Shaping a helical minibinder against a HicA family toxin

How does a small protein grip a surface where oily side chains sit among charges and hydrogen-bonding groups? Covering the oily parts is favorable, but every polar group that loses its water needs a new partner. That is the problem posed by our target, a type II toxin-antitoxin system HicA family toxin from Chloroflexota.

The target sequence is: MALPSSQEAITALTKDGFRPKGKSKRGSHQVFAKKLPNETRNVVVPLGKKEIPRGTLGSMVRQAGPEARHLIGLLK

Our starting design, a minibinder of 74 residues, is: MKLTEDELFDLLEEIAQTALDSDDEEVKLEGVRRIRKAAKDNGLKLPIYADTATEKLMPILIIVANYYEEKEAQ

Predicted starting complex, target first:
Amino acid sequence: MALPSSQEAITALTKDGFRPKGKSKRGSHQVFAKKLPNETRNVVVPLGKKEIPRGTLGSMVRQAGPEARHLIGLLK
Amino acid sequence: MKLTEDELFDLLEEIAQTALDSDDEEVKLEGVRRIRKAAKDNGLKLPIYADTATEKLMPILIIVANYYEEKEAQ
């Protein structure tokens, strides 16, 4: 079973309402955030990965929360 | 020795990004140790409550992103 790429994860997060946050000058990881009425959810996304490691993907899902249906769908 | 805020957050980001790029768990754990030392030496409290090195390192990038976002809003 293939794990999702960085681009697939970014696409899913974007559909879930997350947008890039901050500017890392030389980073291989980008923070994405979704502003909710009473909180901001932040997800750290590895860039340039052909396959995001399963442990990292799990961490991203926990950061995004249960409402991130498109990101969670990548676990299937 | 105390760094400026900009220097500290640049250092924390550099350590976290380098460690997260590695597939070596010991490299990641060393990154966590360096981040804790740099923060402690400069009076910054870090909320590191995760089980894995990756989960300890990822919040550092969120903290750095928030710092620079707040600075741009000034």

All the structures and binding outcomes here are computational estimates, and none has been measured.

The target offers His29, Val31, Asn42 and Val44 on its strands, Ser59 and Gln63 on a helix, and Lys21, Ser28 and Lys49 in loops. The binder meets this site with its first and third helices. Each variant is made from the best design so far and compared with it, and its mutations are kept only if it does better.

We begin with p.Gln17His and p.Leu61Met. Gln17, in the binder's first helix, hydrogen-bonds to target Ser28 and His29, while Leu61, in the third, rests on target His29 and Val44. The variant underperforms in silico. His17 bonds to target Ser24 and Ser28 but loses the backbone bonds, and Met61 keeps only Val44. A looser hold around His29 may be the cost.

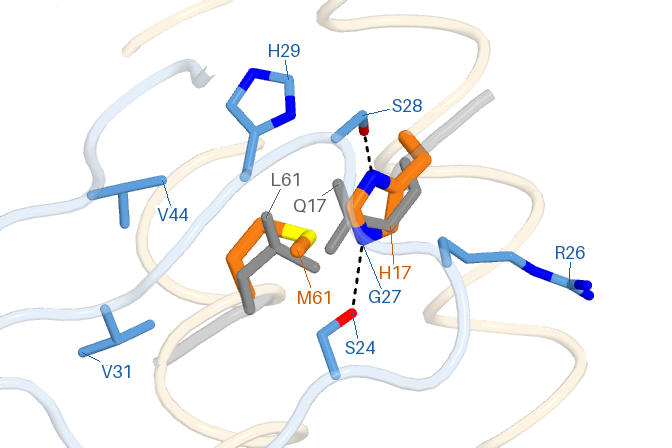
Here are p.Gln17His and p.Leu61Met near target Ser28, His29 and Val44, with old side chains gray, new ones orange and target residues blue. Each close-up shows one of several predicted models, with close polar atoms joined by dashes; the description keeps to bonds found in a majority of the models.

Next come p.Glu55Trp and p.Ile62His, both in the third helix. Glu55 bonds to target Ser59 and pairs with target Arg62; Ile62 covers target Val31, Asn42 and Val44. Predicted affinity decreases. Trp55 only grazes Ser59, and His62 leaves Val44 while bonding to target Gln63 and the Asn42 backbone. Those bonds apparently do not repay the lost salt bridge and hydrophobic contact.

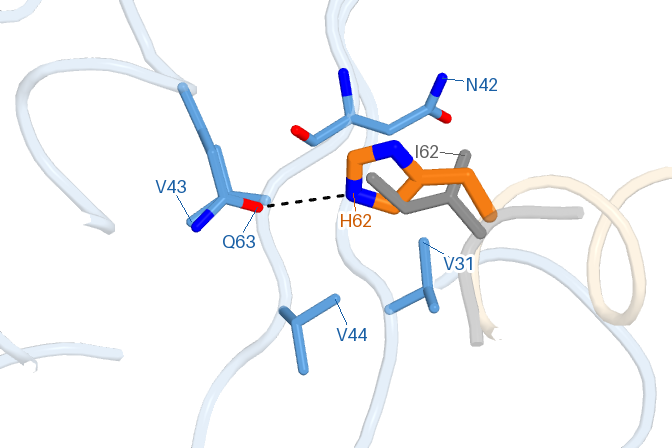
The mutation p.Ile62His is shown with target Val31, Asn42, Val44 and Gln63.

Now take p.Met58Leu and p.Ala65Trp, on the same helix. Met58 lies against target Val44 and Ser59, and Ala65 against target Lys21 and Val31. This pair underperforms badly in silico, and no reliable bound arrangement emerges. Tryptophan may be too bulky for alanine's place, though the leucine could contribute.

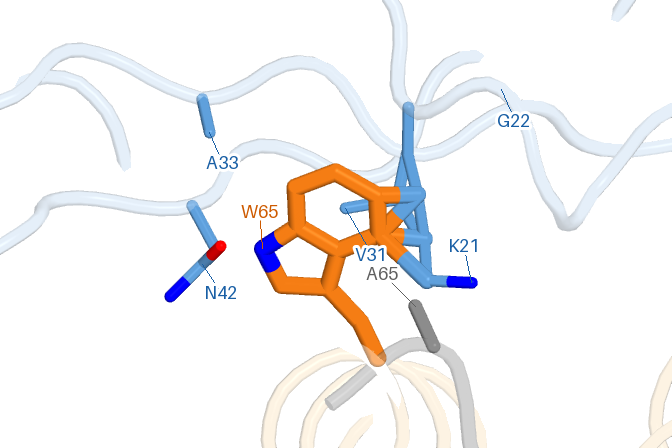
We see p.Ala65Trp beside target Lys21 and Val31.

With p.Glu55Gln and p.Glu69Pro, we replace third-helix glutamates that form salt bridges to target Arg62 and Lys21, respectively. Predicted affinity decreases sharply. The binder cannot be placed with confidence; plausibly, lost charge and a helix-disrupting proline both matter.

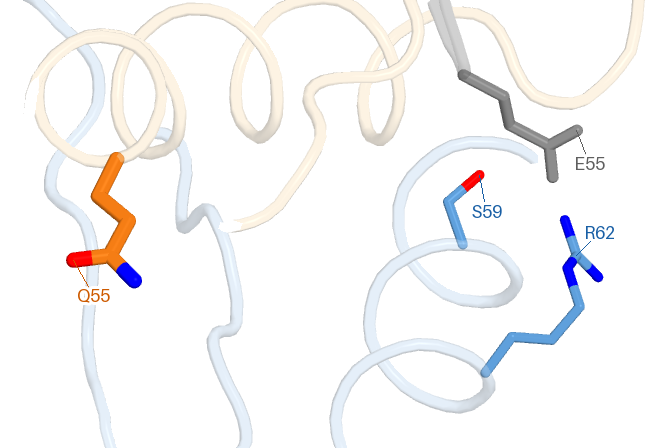
Laid onto the earlier pose, p.Glu55Gln appears with target Ser59 and Arg62.

Consider p.Gln17Glu with p.Pro59Ala. Gln17 touches target Gly27, Ser28 and His29, whereas binder Pro59, in the third helix, has no lasting target contact. The variant outperforms the starting design by a wide margin in silico, and both mutations carry forward. Glu17 forms a salt bridge with target Arg26 and bonds to target Ser24, Ser28 and the His29 backbone, while binder Asp10 pairs with target Lys25. An acid probably suits this basic loop, but Ala59, still without steady contact, may help by regularizing its helix.

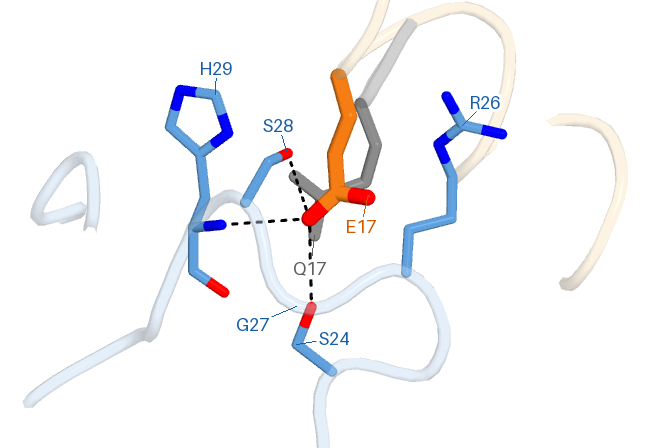
This view shows p.Gln17Glu among target Ser24, Arg26, Ser28 and His29.

On that background come p.Glu55Leu and p.Asn66Gln. Glu55 engages target Ser59 and Arg62, and Asn66 hydrogen-bonds to target Lys21. The result is a large decrease in predicted affinity, with no dependable pose. Leucine cannot make glutamate's polar interactions, and the longer glutamine may overshoot its partner.

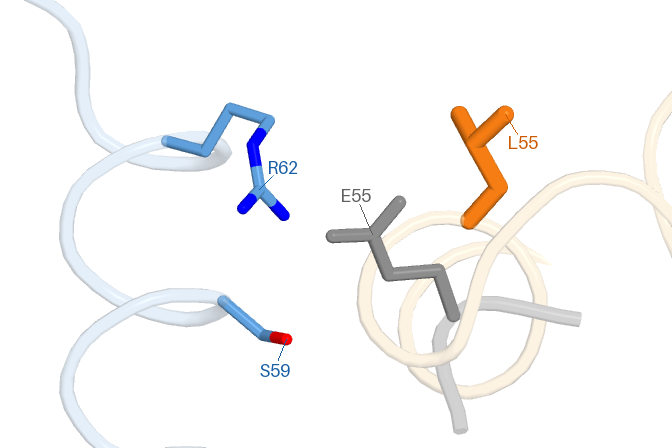
Target Ser59 and Arg62 accompany p.Glu55Leu, overlaid on the earlier pose.

In the first helix, p.Glu14Asn and p.Glu17Arg change two acids that lean on target Arg26, Glu17 through a salt bridge as well. In silico, the variant greatly underperforms. Asn14 scarcely reaches Arg26, and Arg17 retains only the bond to the target's His29 backbone. Repulsion from the basic loop is a likely reason.

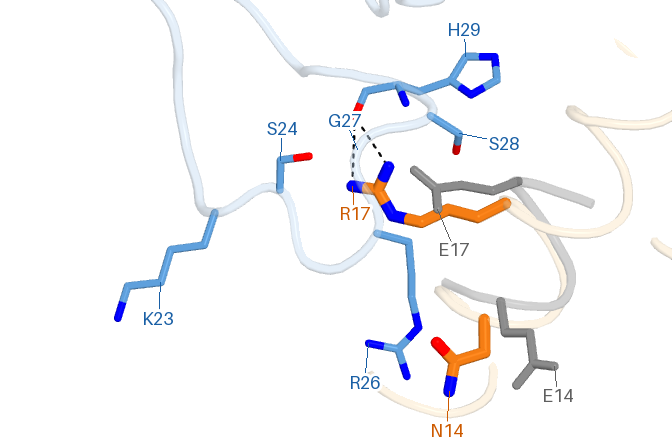
Both p.Glu17Arg and p.Glu14Asn are drawn with target Ser24, Arg26 and His29.

The next pair is p.Glu13Ser and p.Met58Arg. Glu13 bonds to the backbone of target Lys25, and Met58 contacts target Val44, Ser59 and Gln63. Predicted affinity increases, so we keep both. Ser13 has no steady partner, but Arg58 lies along Val44 and Ser59 while bonding to Gln63 and the Val44 backbone. Binder Glu17 also gains a bond to the target's Ser28 backbone. Arginine plausibly combines methionine-like packing with a useful polar tip, although its effect is not isolated.

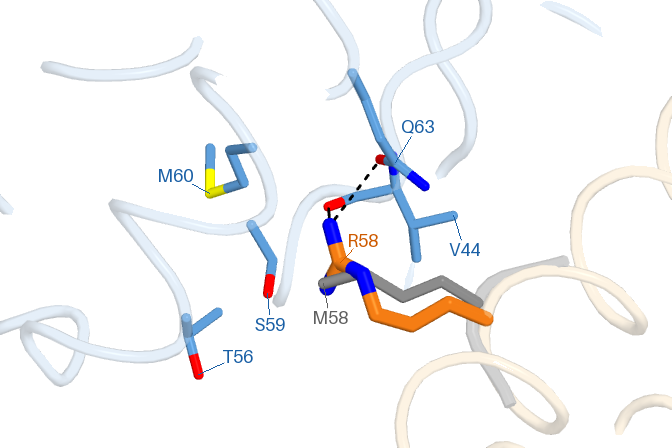
Here p.Met58Arg sits beside target Val44, Ser59 and Gln63.

Four mutations now arrive together: p.Arg58Lys, p.Ala65Pro, p.Tyr68Lys and p.Glu69Asp. Arg58 spans target Val44 and Gln63, Ala65 and Glu69 touch target Lys21, and Tyr68 meets target Gly22 and Lys23. The combination underperforms severely in silico, leaving its placement uncertain. Proline within the helix is one suspect, and shorter reach at binder positions 58 and 69 is another.

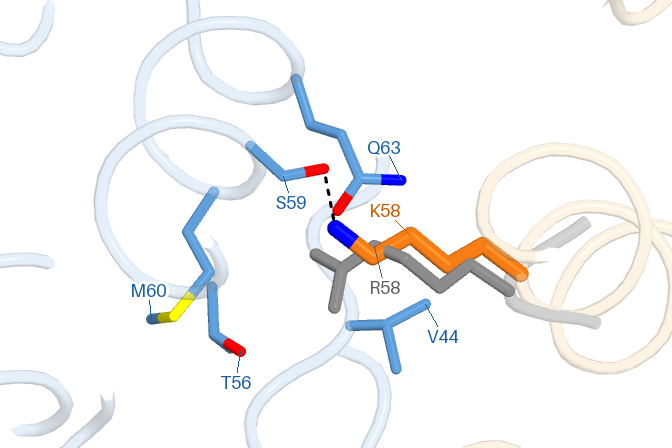
The close-up shows p.Arg58Lys with target Val44, Ser59 and Gln63.

What about p.Leu61Met with p.Ala65Pro? Leu61 covers target His29 and Val44, and Ala65 target Lys21 and Val31. Predicted affinity decreases steeply, and there is no trustworthy pose to inspect. Proline lacks the backbone hydrogen that a helix needs and may distort this one, but the methionine could also hurt.

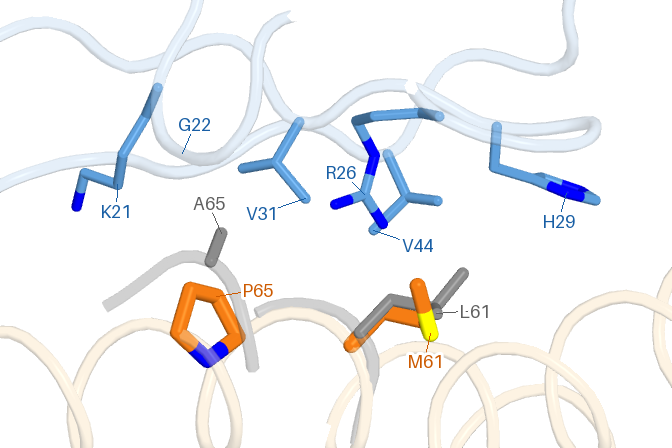
On the earlier pose, p.Ala65Pro and p.Leu61Met face target Lys21, His29, Val31 and Val44.

We turn to p.Ala65Asn and p.Tyr68Trp. Ala65 sits against target Lys21 and Val31, and Tyr68 against target Gly22 and Lys23. This variant underperforms heavily in silico. Asn65 keeps its neighbors and adds a bond to the Lys21 backbone, Trp68 shifts to target Lys25, and binder Asp21 loses its bond to target Ser28. The larger side chains may nudge the binder out of position.

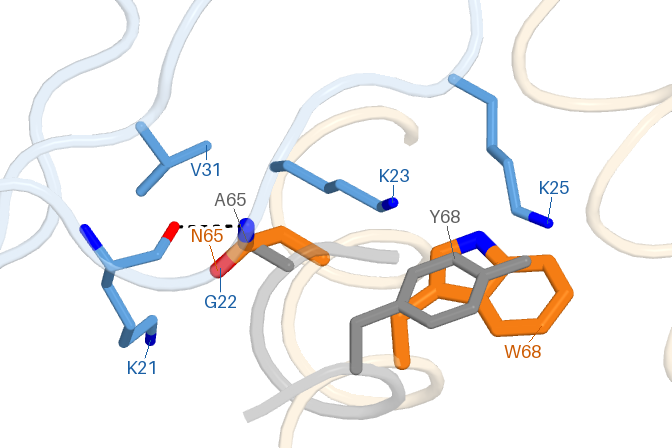
Target Lys21, Lys23, Lys25 and Val31 are drawn around p.Ala65Asn and p.Tyr68Trp.

Then come p.Leu20Lys and p.Arg58His. Leu20 rests on target His29, while Arg58 bonds to target Gln63 and the Val44 backbone. Predicted affinity decreases greatly. Lys20 leaves His29 and merely brushes target Val44 and Thr56; His58 keeps the Gln63 bond but not the backbone one. Binder Glu17 also loses its His29 bond, suggesting a weaker hold by both helices.

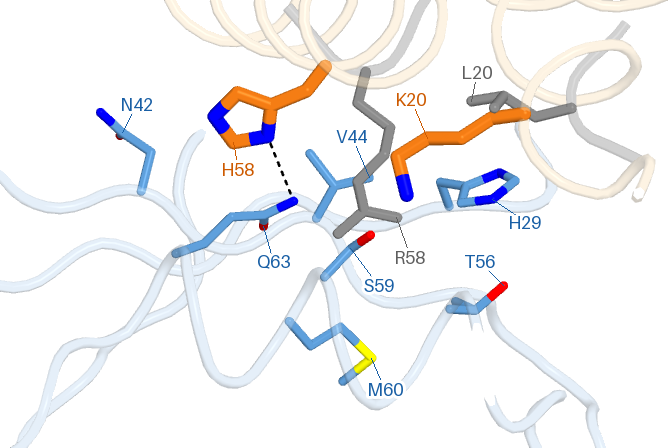
We see p.Arg58His and p.Leu20Lys with target His29, Val44, Thr56 and Gln63.

Another variant combines p.Asp21Glu and p.Glu69Thr. Binder Asp21 bonds to target Ser28, and Glu69 lies against target Lys21. It underperforms by a long way in silico. Glu21 touches Ser28 without bonding, Thr69 bonds to the target's Gly22 backbone, and binder Glu17 again loses its bond to target His29. Side-chain length may matter here alongside charge.

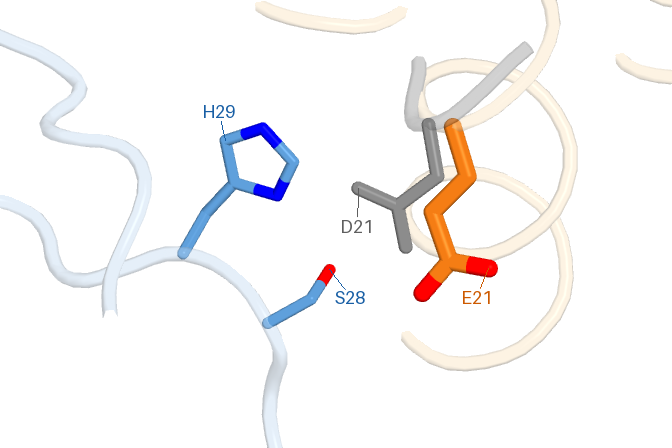
The mutation p.Asp21Glu appears next to target Ser28 and His29.

Near the binder's C-terminus, p.Glu69Gln alters a residue touching target Lys21, and p.Glu72Phe one without a steady partner. A large decrease in predicted affinity follows, with the binding arrangement unresolved. Removing two acids may weaken attraction to the target's lysine-rich loop.

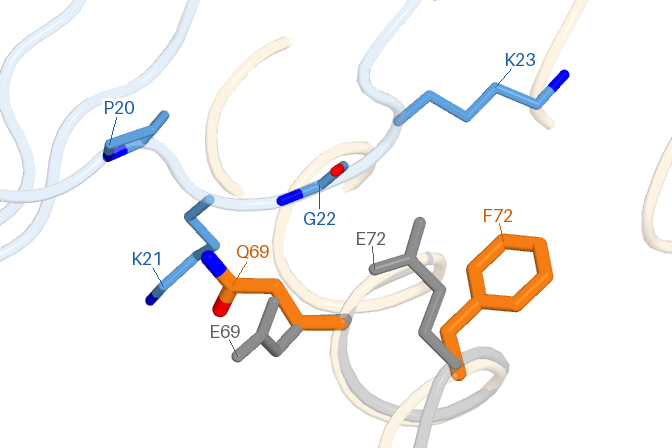
Overlaid on the earlier pose, p.Glu69Gln and p.Glu72Phe are shown with target Lys21, Gly22 and Lys23.

Now consider p.Leu29Lys in the binder's second helix, p.Pro47Asp in a loop, and p.Thr54Asp and p.Glu70Ala in the third helix. None of the old residues contacts the target consistently. The variant outperforms the best design so far in silico, and all four mutations stay. Only Asp54 gains a partner, bonding to target Ser59, while binder Glu55 releases target Ser59 and Arg62. Binder Asp21 trades target Ser28 for a salt bridge with target Lys49. The rearranged polar contacts may explain the gain, but no single mutation can claim it.

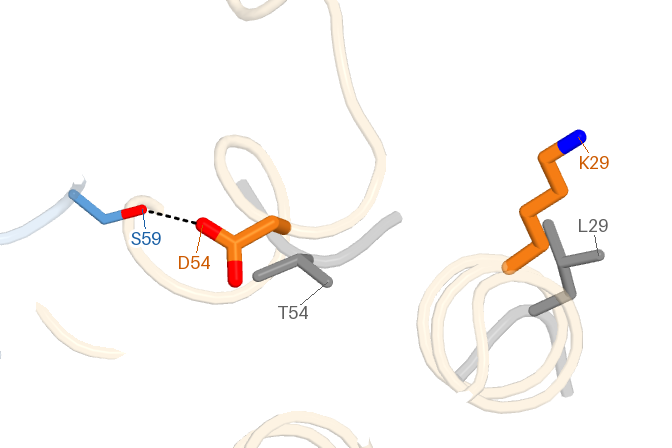
This view shows p.Thr54Asp and p.Leu29Lys, with target Ser59.

Next we have p.Glu17Ile, p.Asp21Ser, p.Ile62Leu and p.Glu69Val. In order, the old residues contact the target at Gly27 through His29, at Lys49, at Val31, Asn42 and Val44, and at Lys21. Predicted affinity decreases drastically. No convincing complex results, perhaps because three acids leave the interface at once.

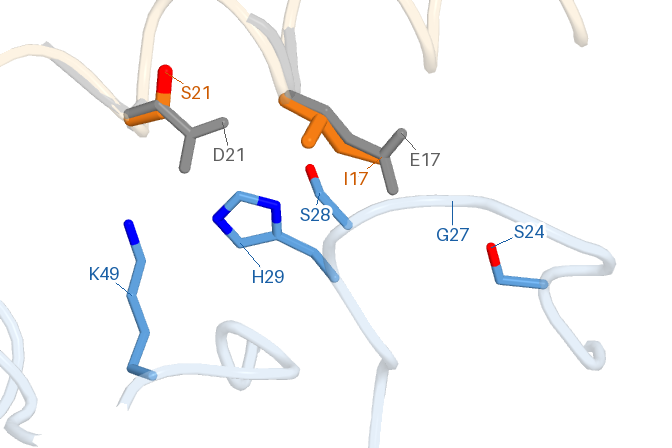
Placed on the earlier pose, p.Glu17Ile and p.Asp21Ser appear with target Ser28, His29 and Lys49.

Along the third helix come p.Arg58His, p.Leu61Gln, p.Ala65Val and p.Tyr68Phe. Arg58 and Leu61 share target Val44, Ala65 meets target Lys21 and Val31, and Tyr68 skims target Gly22. In silico this set underperforms severely, and its pose is uncertain. Polarity at binder position 61, crowding at 65 and lost reach at 58 are all plausible causes.

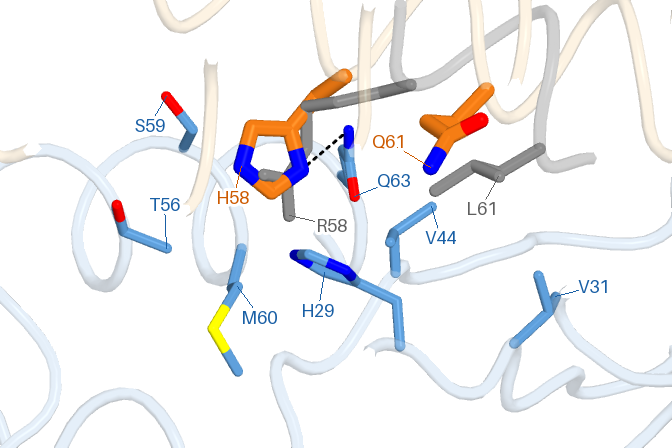
Here are p.Arg58His and p.Leu61Gln with target His29, Val44 and Gln63.

Take p.Tyr49Lys with p.Asn66Thr. Binder Tyr49 occupies a loop without steady target contact, and Asn66 bonds to target Lys21. Predicted affinity decreases strongly. Thr66 preserves that bond and the new lysine finds no partner, so their contacts do not explain the result. Binder Asp21 does lose its salt bridge to target Lys49, suggesting an indirect effect.

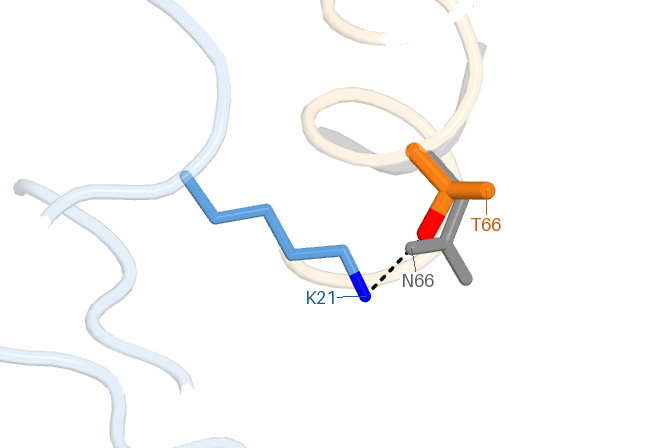
The mutation p.Asn66Thr is drawn beside target Lys21.

The best design overall therefore carries p.Glu13Ser, p.Gln17Glu, p.Leu29Lys, p.Pro47Asp, p.Thr54Asp, p.Met58Arg, p.Pro59Ala and p.Glu70Ala. It far outperforms the starting design in silico, and its interface is predicted with confidence.

Its sequence is: MKLTEDELFDLLSEIAETALDSDDEEVKKEGVRRIRKAAKDNGLKLDIYADTADEKLRAILIIVANYYEAKEAQ

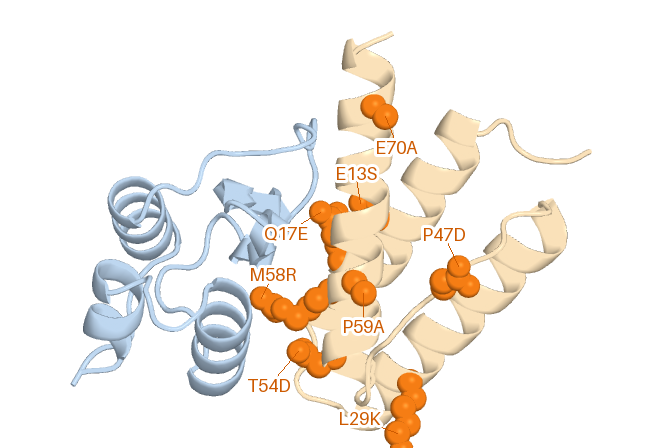
The whole final complex shows the target in pale blue and the binder in pale orange, with side chains that differ from the start as orange spheres.

So what does this target want? At the center, the predictions favor hydrophobic side chains: binder Leu20 and Leu61 against target His29, Leu61 and Ile62 over the target's strand valines, and a small Ala65 beside target Lys21 and Val31. Around them, they favor polar groups with suitable reach. Binder Glu17 bonds to the backbone of target Ser28 and His29, Asp21 pairs with target Lys49, and Asp54 bonds to target Ser59. The long Arg58 links target Val44 and Gln63, while Asn66 and Glu69 attend to target Lys21.

The predictions disfavor proline in the third helix, bulk at binder position 65, polar replacements in the hydrophobic center, and loss of the acids at binder positions 17 and 69. Because every variant combines mutations, these preferences remain inferences, but together they favor intact helices, a snug hydrophobic center and acids facing the target's basic loops.